# Reading an interface one change at a time: a minibinder on YncA

The target is YncA from *Shewanella*, annotated as an L-amino acid N-acyltransferase, an enzyme that transfers an acyl group onto amino acids. The chain used here may be only one domain of it.

Target sequence: MLIRAATAHDAEFLWELRHQAIVTGCRGHYSPAVLSRWTEDPMPVGFEDLVSAGFYVLELQHEILACGQLDQPNCKLEALFVQPKVMGKGYGRLMLQYLERQAKACNIHHLSLESSLNAAPFYQHCGWQSLGHSRYHSPKGMALDCILMEKNL

The binder is a 64-residue helical minibinder.

Starting design: MTVHEQFAEALAAGNAPMVVFLIMMVSDETREEFLAKLRREGEPEFTREVERRVGELLDAVAVN

Every structure here is a model, and every verdict on binding comes from computation, not from an experiment.

In the starting model, binder helix 2 sets Phe21, Met24 and Met25 against the target's Asp49, Leu50 and Ala53. Asp28, at the start of helix 3, hydrogen-bonds to target Asn74. Helix 4 runs across the middle of the site, with Leu57 on a patch made of Pro44, Gly46, Phe47 and Leu50. After it, the C-terminal tail (Ala62, Val63, Asn64) lies along target strands. Each candidate below changes the template, meaning the best design so far.

## Candidate 1: positions 53, 58 and 60

Classify the effect of Arg53Thr/Leu58Phe/Ala60Leu on interface affinity: enhancing, neutral, or detrimental?

Prediction: Detrimental, by a large margin. The template stays as it was.

In the template, helix 4 places Arg53 against target Val45, Leu58 at the fringe near Tyr136, and Ala60 snugly between Trp15 and Phe47. The model can't place the new side chains reliably. A likely factor is size, since leucine is bulkier than the alanine it replaces at 60, but the three changes aren't separated.

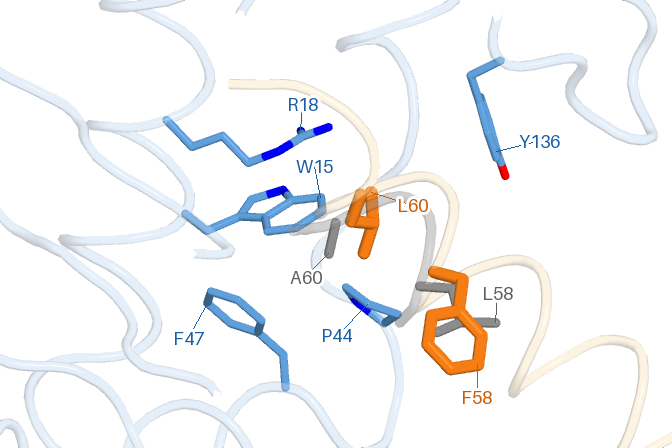
Ala60Leu/Leu58Phe near target Trp15, Arg18, Pro44, Phe47 and Tyr136, with the old side chains gray, the new ones orange and the target's residues blue. Throughout, dashed lines are the polar contacts of just the one model drawn; the description keeps to bonds found in a majority of the models.

## Candidate 2: positions 62 and 64

Pick the right word for the binding of the Ala62Ser/Asn64His variant: stronger or weaker?

Prediction: Weaker. The template is kept.

Both residues sit in the C-terminal tail. Ser62 still touches target Tyr136, as Ala62 did. Asn64's side chain hydrogen-bonds to the backbone of Leu77, Ala79 and Leu80; His64 keeps only the Leu77 bond, while gaining a bond to Tyr123 and contacts with Phe81 and Leu113. The lost bonds may matter, though the gains make this a mixed picture.

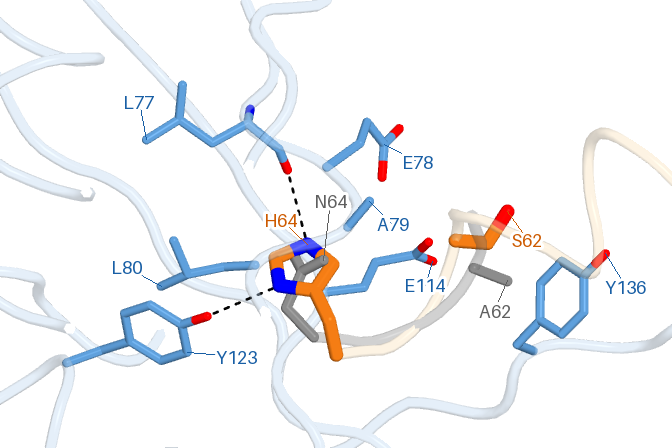
Asn64His/Ala62Ser near target Leu77, Glu78, Ala79, Leu80, Glu114, Tyr123 and Tyr136.

## Candidate 3: positions 28 and 62

If we swap in the Asp28Lys/Ala62Ser variant, does the binder hold onto the target any differently?

Prediction: Yes, it holds on better. Lys28 and Ser62 are carried forward into a new template.

Asp28 bonds to target Asn74 through both side chain and backbone. Lys28 keeps only the backbone bond, while neighboring Val26 gains a backbone bond to the same residue. Ser62 still rests on Tyr136. These contacts roughly balance, so they don't really explain the gain, and neither change can claim it alone.

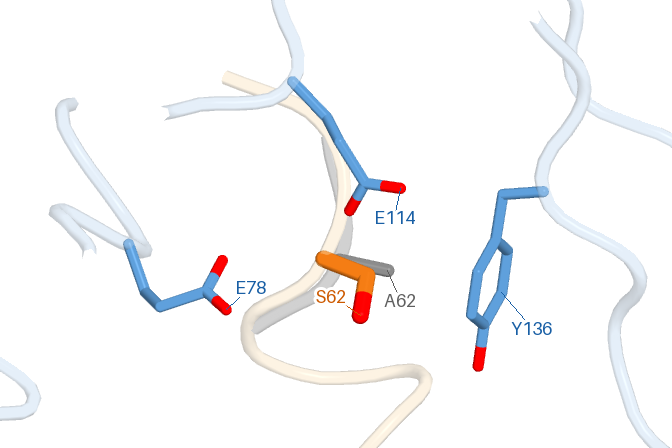
Ala62Ser near target Glu78, Glu114 and Tyr136.

## Candidate 4: positions 57, 59 and 62

Statement: Leu57Met/Asp59Met/Ser62Trp would impair recognition of the target. True?

Prediction: True, recognition would be badly impaired. The template is unchanged.

Asp59 is a polar anchor on helix 4: its side chain hydrogen-bonds to target Tyr136 and Ser138, and its backbone bonds to Arg18 and Tyr136. Methionine has no charge to offer there, which is a plausible part of the loss. Leu57 and Ser62 change too, and the model finds no dependable placement for any of the three.

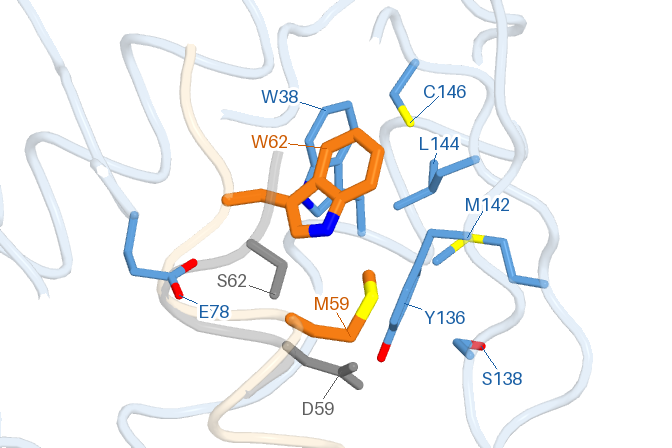
Asp59Met/Ser62Trp near target Trp38, Glu78, Tyr136, Ser138, Met142, Leu144 and Cys146.

## Candidate 5: positions 57 and 63

Does the Leu57His/Val63Asn substitution tend to improve or spoil binding to the target?

Prediction: It tends to spoil it, severely. The template stands.

Val63, in the tail, nestles among target Trp38, Ser116, Tyr136, Leu144 and Cys146, while Leu57 covers the Pro44–Leu50 patch. Both replacements are more polar than the residues they remove, which probably suits these largely nonpolar surroundings poorly. The new contacts can't be read with confidence.

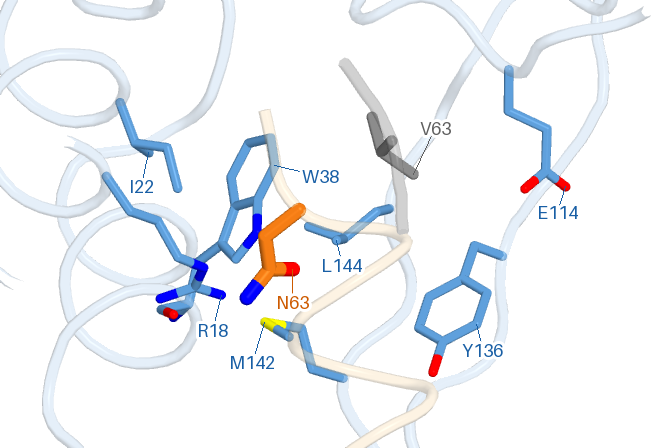
Val63Asn, laid onto the earlier design's pose, near target Arg18, Ile22, Trp38, Glu114, Tyr136, Met142 and Leu144.

## Candidate 6: positions 57 and 61

Is the Leu57Phe/Val61Thr variant worth synthesizing if the goal is tighter binding?

Prediction: No, it probably binds much worse. The template remains in place.

Val61 sits near the end of helix 4, touching target Phe55, Glu78 and Ala79 and pairing backbone to backbone with Ala79. Threonine is more polar than valine, and phenylalanine is larger than leucine; either mismatch could contribute. The model doesn't settle on a pose that would show which.

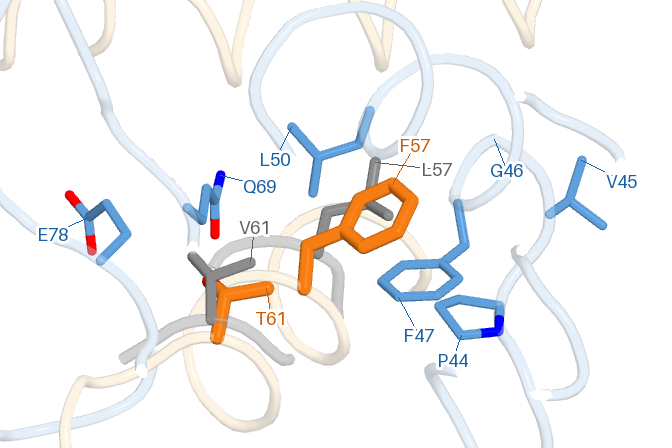
Leu57Phe/Val61Thr near target Pro44, Val45, Gly46, Phe47, Leu50, Gln69 and Glu78.

## Candidate 7: positions 21 and 57

Classify the effect of Phe21Tyr/Leu57Tyr on interface affinity: enhancing, neutral, or detrimental?

Prediction: Detrimental, and strongly so. The template holds its place.

Phe21 on helix 2 lies over target Asp49 and Ala53; Leu57 on helix 4 lies over Pro44, Gly46, Phe47 and Leu50. Tyrosine adds a polar hydroxyl at both places, which may fit poorly where the template is greasy. With no reliable pose, that remains a guess.

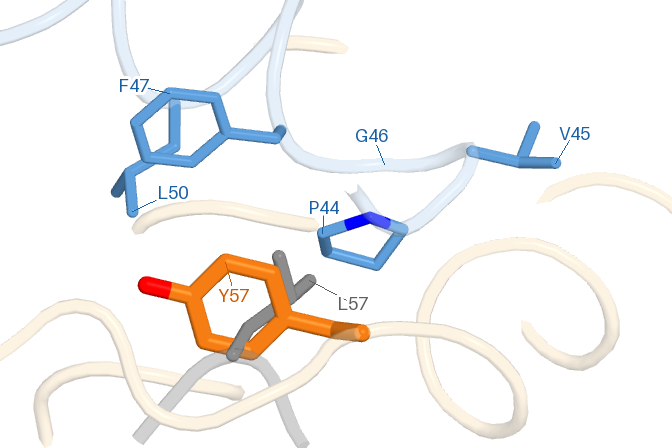
Leu57Tyr near target Pro44, Val45, Gly46, Phe47 and Leu50.

## Candidate 8: positions 21, 56 and 60

Pick the right word for the binding of the Phe21Asn/Glu56Val/Ala60Arg variant: stronger or weaker?

Prediction: Weaker, by a wide margin. The template is retained.

Here the binder shifts on the target. Asn21 loses Phe21's contacts, and Arg60 trades Ala60's place by Trp15 and Phe47 for a hydrogen bond to Gln69. Val56 gains contact with Trp15, Asp41 and Pro44, but Met25, Val26 and Ser27 lose theirs. Arginine is probably too large and charged for alanine's tight spot.

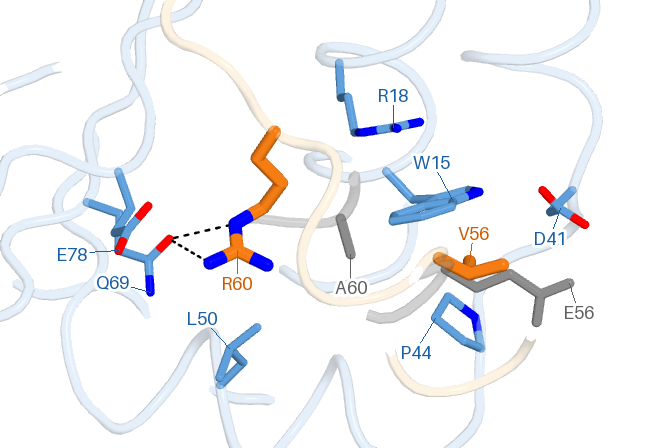
Ala60Arg/Glu56Val, with the old binder laid onto the new pose, near target Trp15, Arg18, Asp41, Pro44, Leu50, Gln69 and Glu78.

## Candidate 9: positions 58 and 64

If we swap in the Leu58Val/Asn64Trp variant, does the binder hold onto the target any differently?

Prediction: Yes, it loses much of its hold. The template doesn't change.

Trp64 reaches more of the target, including Arg18, Ile22, Trp38 and Phe81, yet gives up Asn64's side-chain bonds to the backbone of Leu77, Ala79 and Leu80. Tryptophan's bulk can't replace that bonding, a reasonable suspect for the drop. Val58 touches Tyr136 more firmly than Leu58 did, and Arg53 loses Val45.

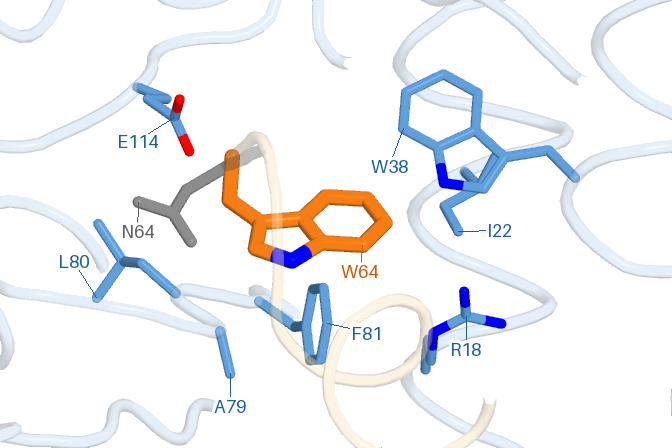
Asn64Trp near target Arg18, Ile22, Trp38, Ala79, Leu80, Phe81 and Glu114.

## Candidate 10: positions 58, 62 and 64

Statement: Leu58Ile/Ser62Gly/Asn64Gln would impair recognition of the target. True?

Prediction: True, recognition would be greatly impaired. The template carries on unaltered.

Gln64 keeps the side-chain bonds to the backbone of Leu77 and Ala79 but drops the one to Leu80. Gly62, lacking a side chain, leaves Tyr136. Val26 and Asp59 also lose backbone bonds, to Asn74 and Tyr136 respectively. Several small losses may add up, though Ile58 gains contact with Tyr136.

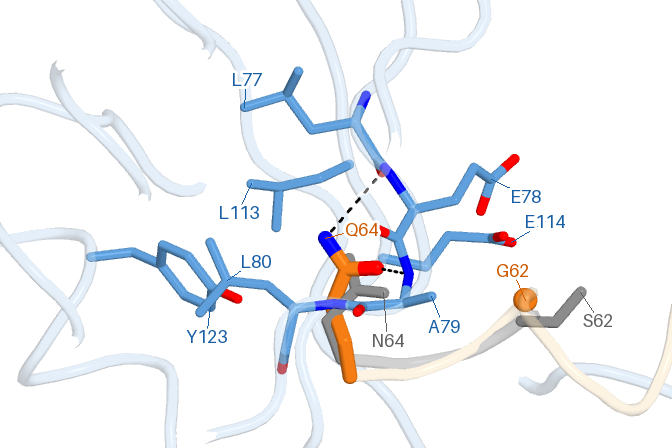
Asn64Gln/Ser62Gly near target Leu77, Glu78, Ala79, Leu80, Leu113, Glu114 and Tyr123.

## Candidate 11: positions 28 and 60

Would the Lys28Asn/Ala60Trp substitution tend to improve or spoil binding to the target?

Prediction: It tends to spoil it, and by a lot. The template survives intact.

Ala60 is small and sits against target Trp15 and Phe47, with its backbone bonded to Arg18. Tryptophan is far larger, so crowding is the likeliest problem. Lys28, which meets Asn74 through its backbone, changes as well, and neither new residue is placed convincingly.

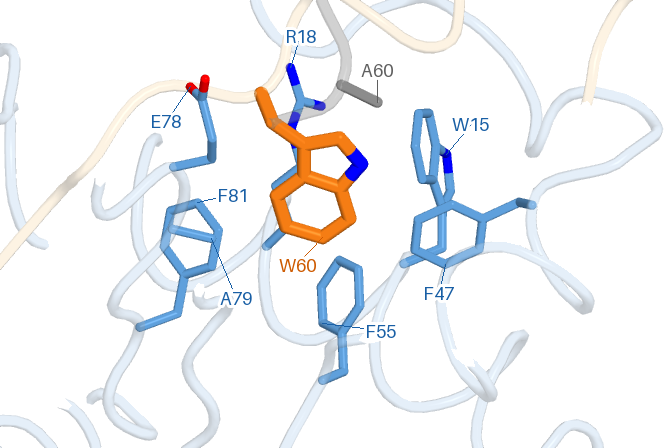
Ala60Trp near target Trp15, Arg18, Phe47, Phe55, Glu78, Ala79 and Phe81.

## Candidate 12: positions 26, 59 and 64

Is the Val26Ile/Asp59Leu/Asn64Asp variant worth synthesizing if the goal is tighter binding?

Prediction: No, it probably binds far worse. The template is still the one to build on.

Leu59 can't supply the side-chain hydrogen bonds that Asp59 makes to target Tyr136 and Ser138, a probable cost. Asp64 puts a negative charge where neutral Asn64 was, and Val26 changes too. The model offers no trustworthy contacts for dividing the blame.

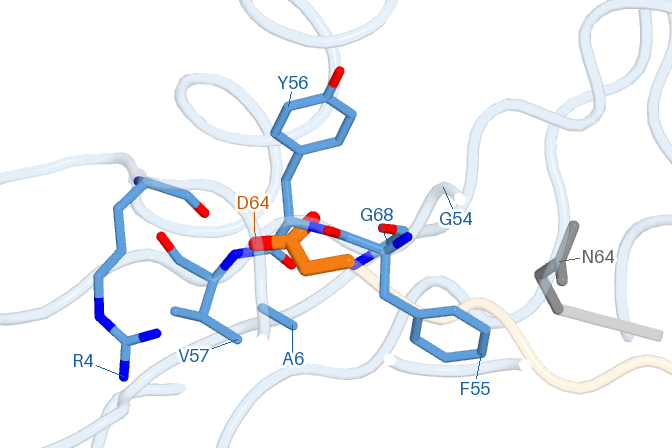
Asn64Asp, laid onto the earlier design's pose, with target Arg4, Ala6, Gly54, Phe55, Tyr56, Val57 and Gly68 drawn.

## Candidate 13: positions 21, 59 and 61

Classify the effect of Phe21Lys/Asp59Leu/Val61Ser on interface affinity: enhancing, neutral, or detrimental?

Prediction: Detrimental, with a large drop. The template is left alone.

This time the contacts are legible. Leu59 loses the bonds to Tyr136 and Ser138 and touches Met142 instead. Ser61 swaps Val61's contacts and its backbone pairing with Ala79 for a hydrogen bond to Gln69. Lys21 keeps Asp49 but not Ala53. Losing Asp59's polar bonds likely contributes, alongside the other losses.

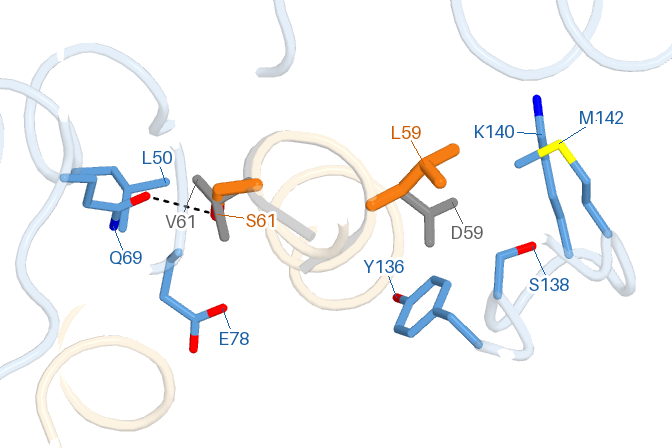
Asp59Leu/Val61Ser near target Leu50, Gln69, Glu78, Tyr136, Ser138, Lys140 and Met142.

## Candidate 14: positions 28, 53 and 58

Pick the right word for the binding of the Lys28Met/Arg53Lys/Leu58Ser variant: stronger or weaker?

Prediction: Weaker, and heavily so. The template persists.

In the template, Lys28 bonds to target Asn74 through its backbone, Arg53 touches Val45, and Leu58 only brushes Tyr136. None is a major contact, and Arg53Lys even preserves the positive charge. With no dependable pose, the contacts leave the size of this drop unexplained.

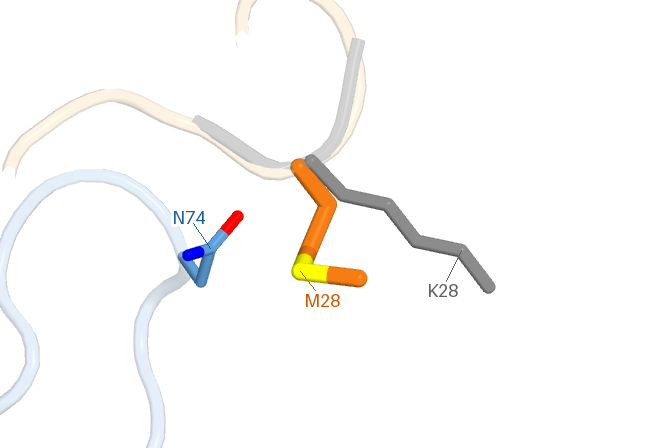
Lys28Met, laid onto the earlier design's pose, near target Asn74.

## Candidate 15: positions 24, 26 and 53

If we swap in the Met24Phe/Val26Ser/Arg53Leu variant, does the binder hold onto the target any differently?

Prediction: Yes, it loses a great deal of its hold. The template goes forward unchanged.

Phe24 still meets target Leu50, and Ser26 keeps the backbone bond to Asn74. Leu53 has only a faint contact with Val45, and Leu57 loses Leu50. Those losses look too modest to account for so large a predicted fall.

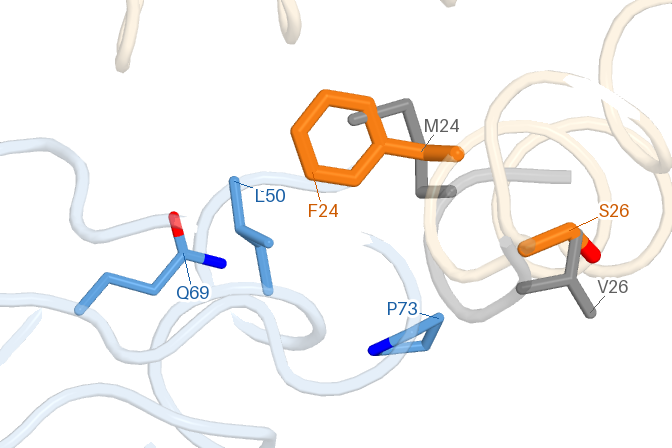
Val26Ser/Met24Phe near target Leu50, Gln69 and Pro73.

## Candidate 16: positions 21, 27 and 57

Statement: Phe21Tyr/Ser27Leu/Leu57Glu would impair recognition of the target. True?

Prediction: True, recognition would be severely impaired. The template keeps its sequence.

Leu57 covers target Pro44, Gly46, Phe47 and Leu50. Glutamate would bring a negative charge to that mostly nonpolar patch, a likely penalty. Phe21, over Asp49 and Ala53, and Ser27, beside Pro73, change too, and the resulting pose is too uncertain to apportion the effect.

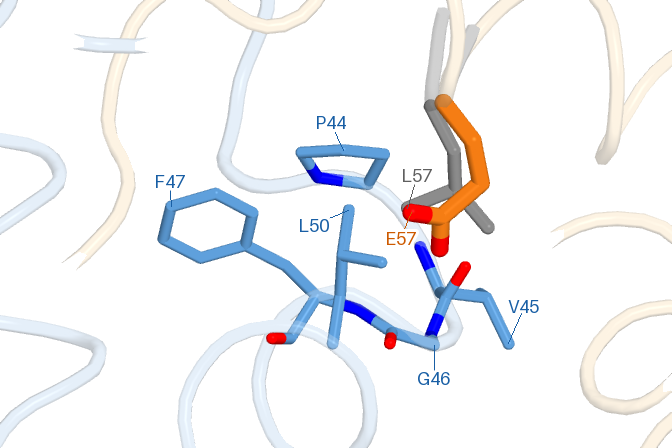
Leu57Glu, laid onto the earlier design's pose, near target Pro44, Val45, Gly46, Phe47 and Leu50.

## Candidate 17: positions 9, 17 and 64

Does the Glu9Leu/Pro17Arg/Asn64His substitution tend to improve or spoil binding to the target?

Prediction: It tends to improve it. Leu9, Arg17 and His64 all enter the template.

Position 9 on helix 1 makes no steady target contact before or after. Position 17 on helix 2 had none either, but Arg17 forms a salt bridge with target Asp49, an attraction of opposite charges that may help. His64 makes the same exchange of contacts as in candidate 2, so its own share is unclear. Ser27 loses Pro73.

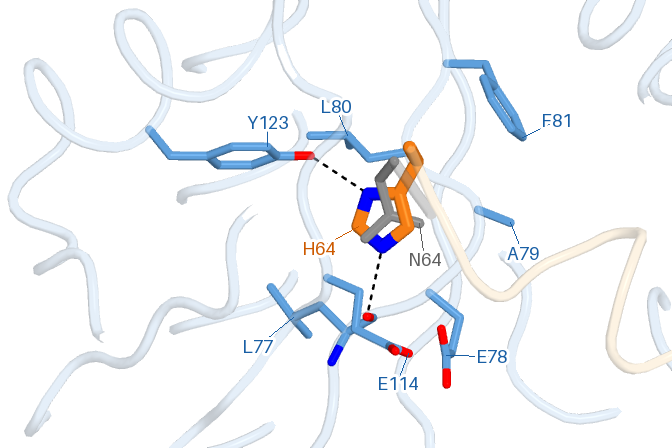
Asn64His near target Leu77, Glu78, Ala79, Leu80, Phe81, Glu114 and Tyr123.

## The final design

The last template is the best design overall, predicted to bind far better than the start. It carries Glu9Leu, Pro17Arg, Asp28Lys, Ala62Ser and Asn64His.

Final design: MTVHEQFALALAAGNARMVVFLIMMVSKETREEFLAKLRREGEPEFTREVERRVGELLDAVSVH

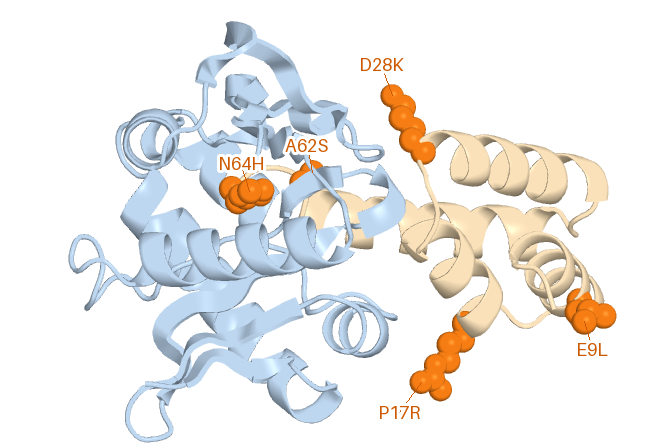
The whole final complex, with the target pale blue, the binder pale orange and the side chains that differ from the start shown as orange spheres.

## What this target wants from a binder

The predictions favor keeping most of helix 4 intact. Position 57 wants leucine over Pro44, Gly46, Phe47 and Leu50: methionine, histidine, phenylalanine, tyrosine and glutamate all appeared in much weaker candidates, though always with other changes. Position 59 favors aspartate, facing Tyr136 and Ser138; both nonpolar replacements, methionine and leucine, came with large losses. Position 60 favors small alanine beside Trp15 and Phe47, and leucine, arginine and tryptophan all fared badly in combination. Valine looks best at 61 and 63, where more polar residues accompanied steep drops.

On helix 2, phenylalanine at 21 is the safer choice over Asp49 and Ala53, since tyrosine, asparagine and lysine appeared only in losing candidates. Nearby, a positive charge at 17 can reach Asp49, a promising but unisolated gain.

The tail is subtler. Serine at 62 is compatible with improvement, whereas tryptophan and glycine came with losses. At 64, histidine appeared in one weaker and one stronger candidate, so its value may depend on its companions; tryptophan, glutamine and aspartate only accompanied losses. Lysine at 28 came with a gain, asparagine and methionine with losses, and the contacts don't say why. Overall, the predictions favor avoiding bulk at 60, polarity in the greasy patches, and the loss of aspartate at 59.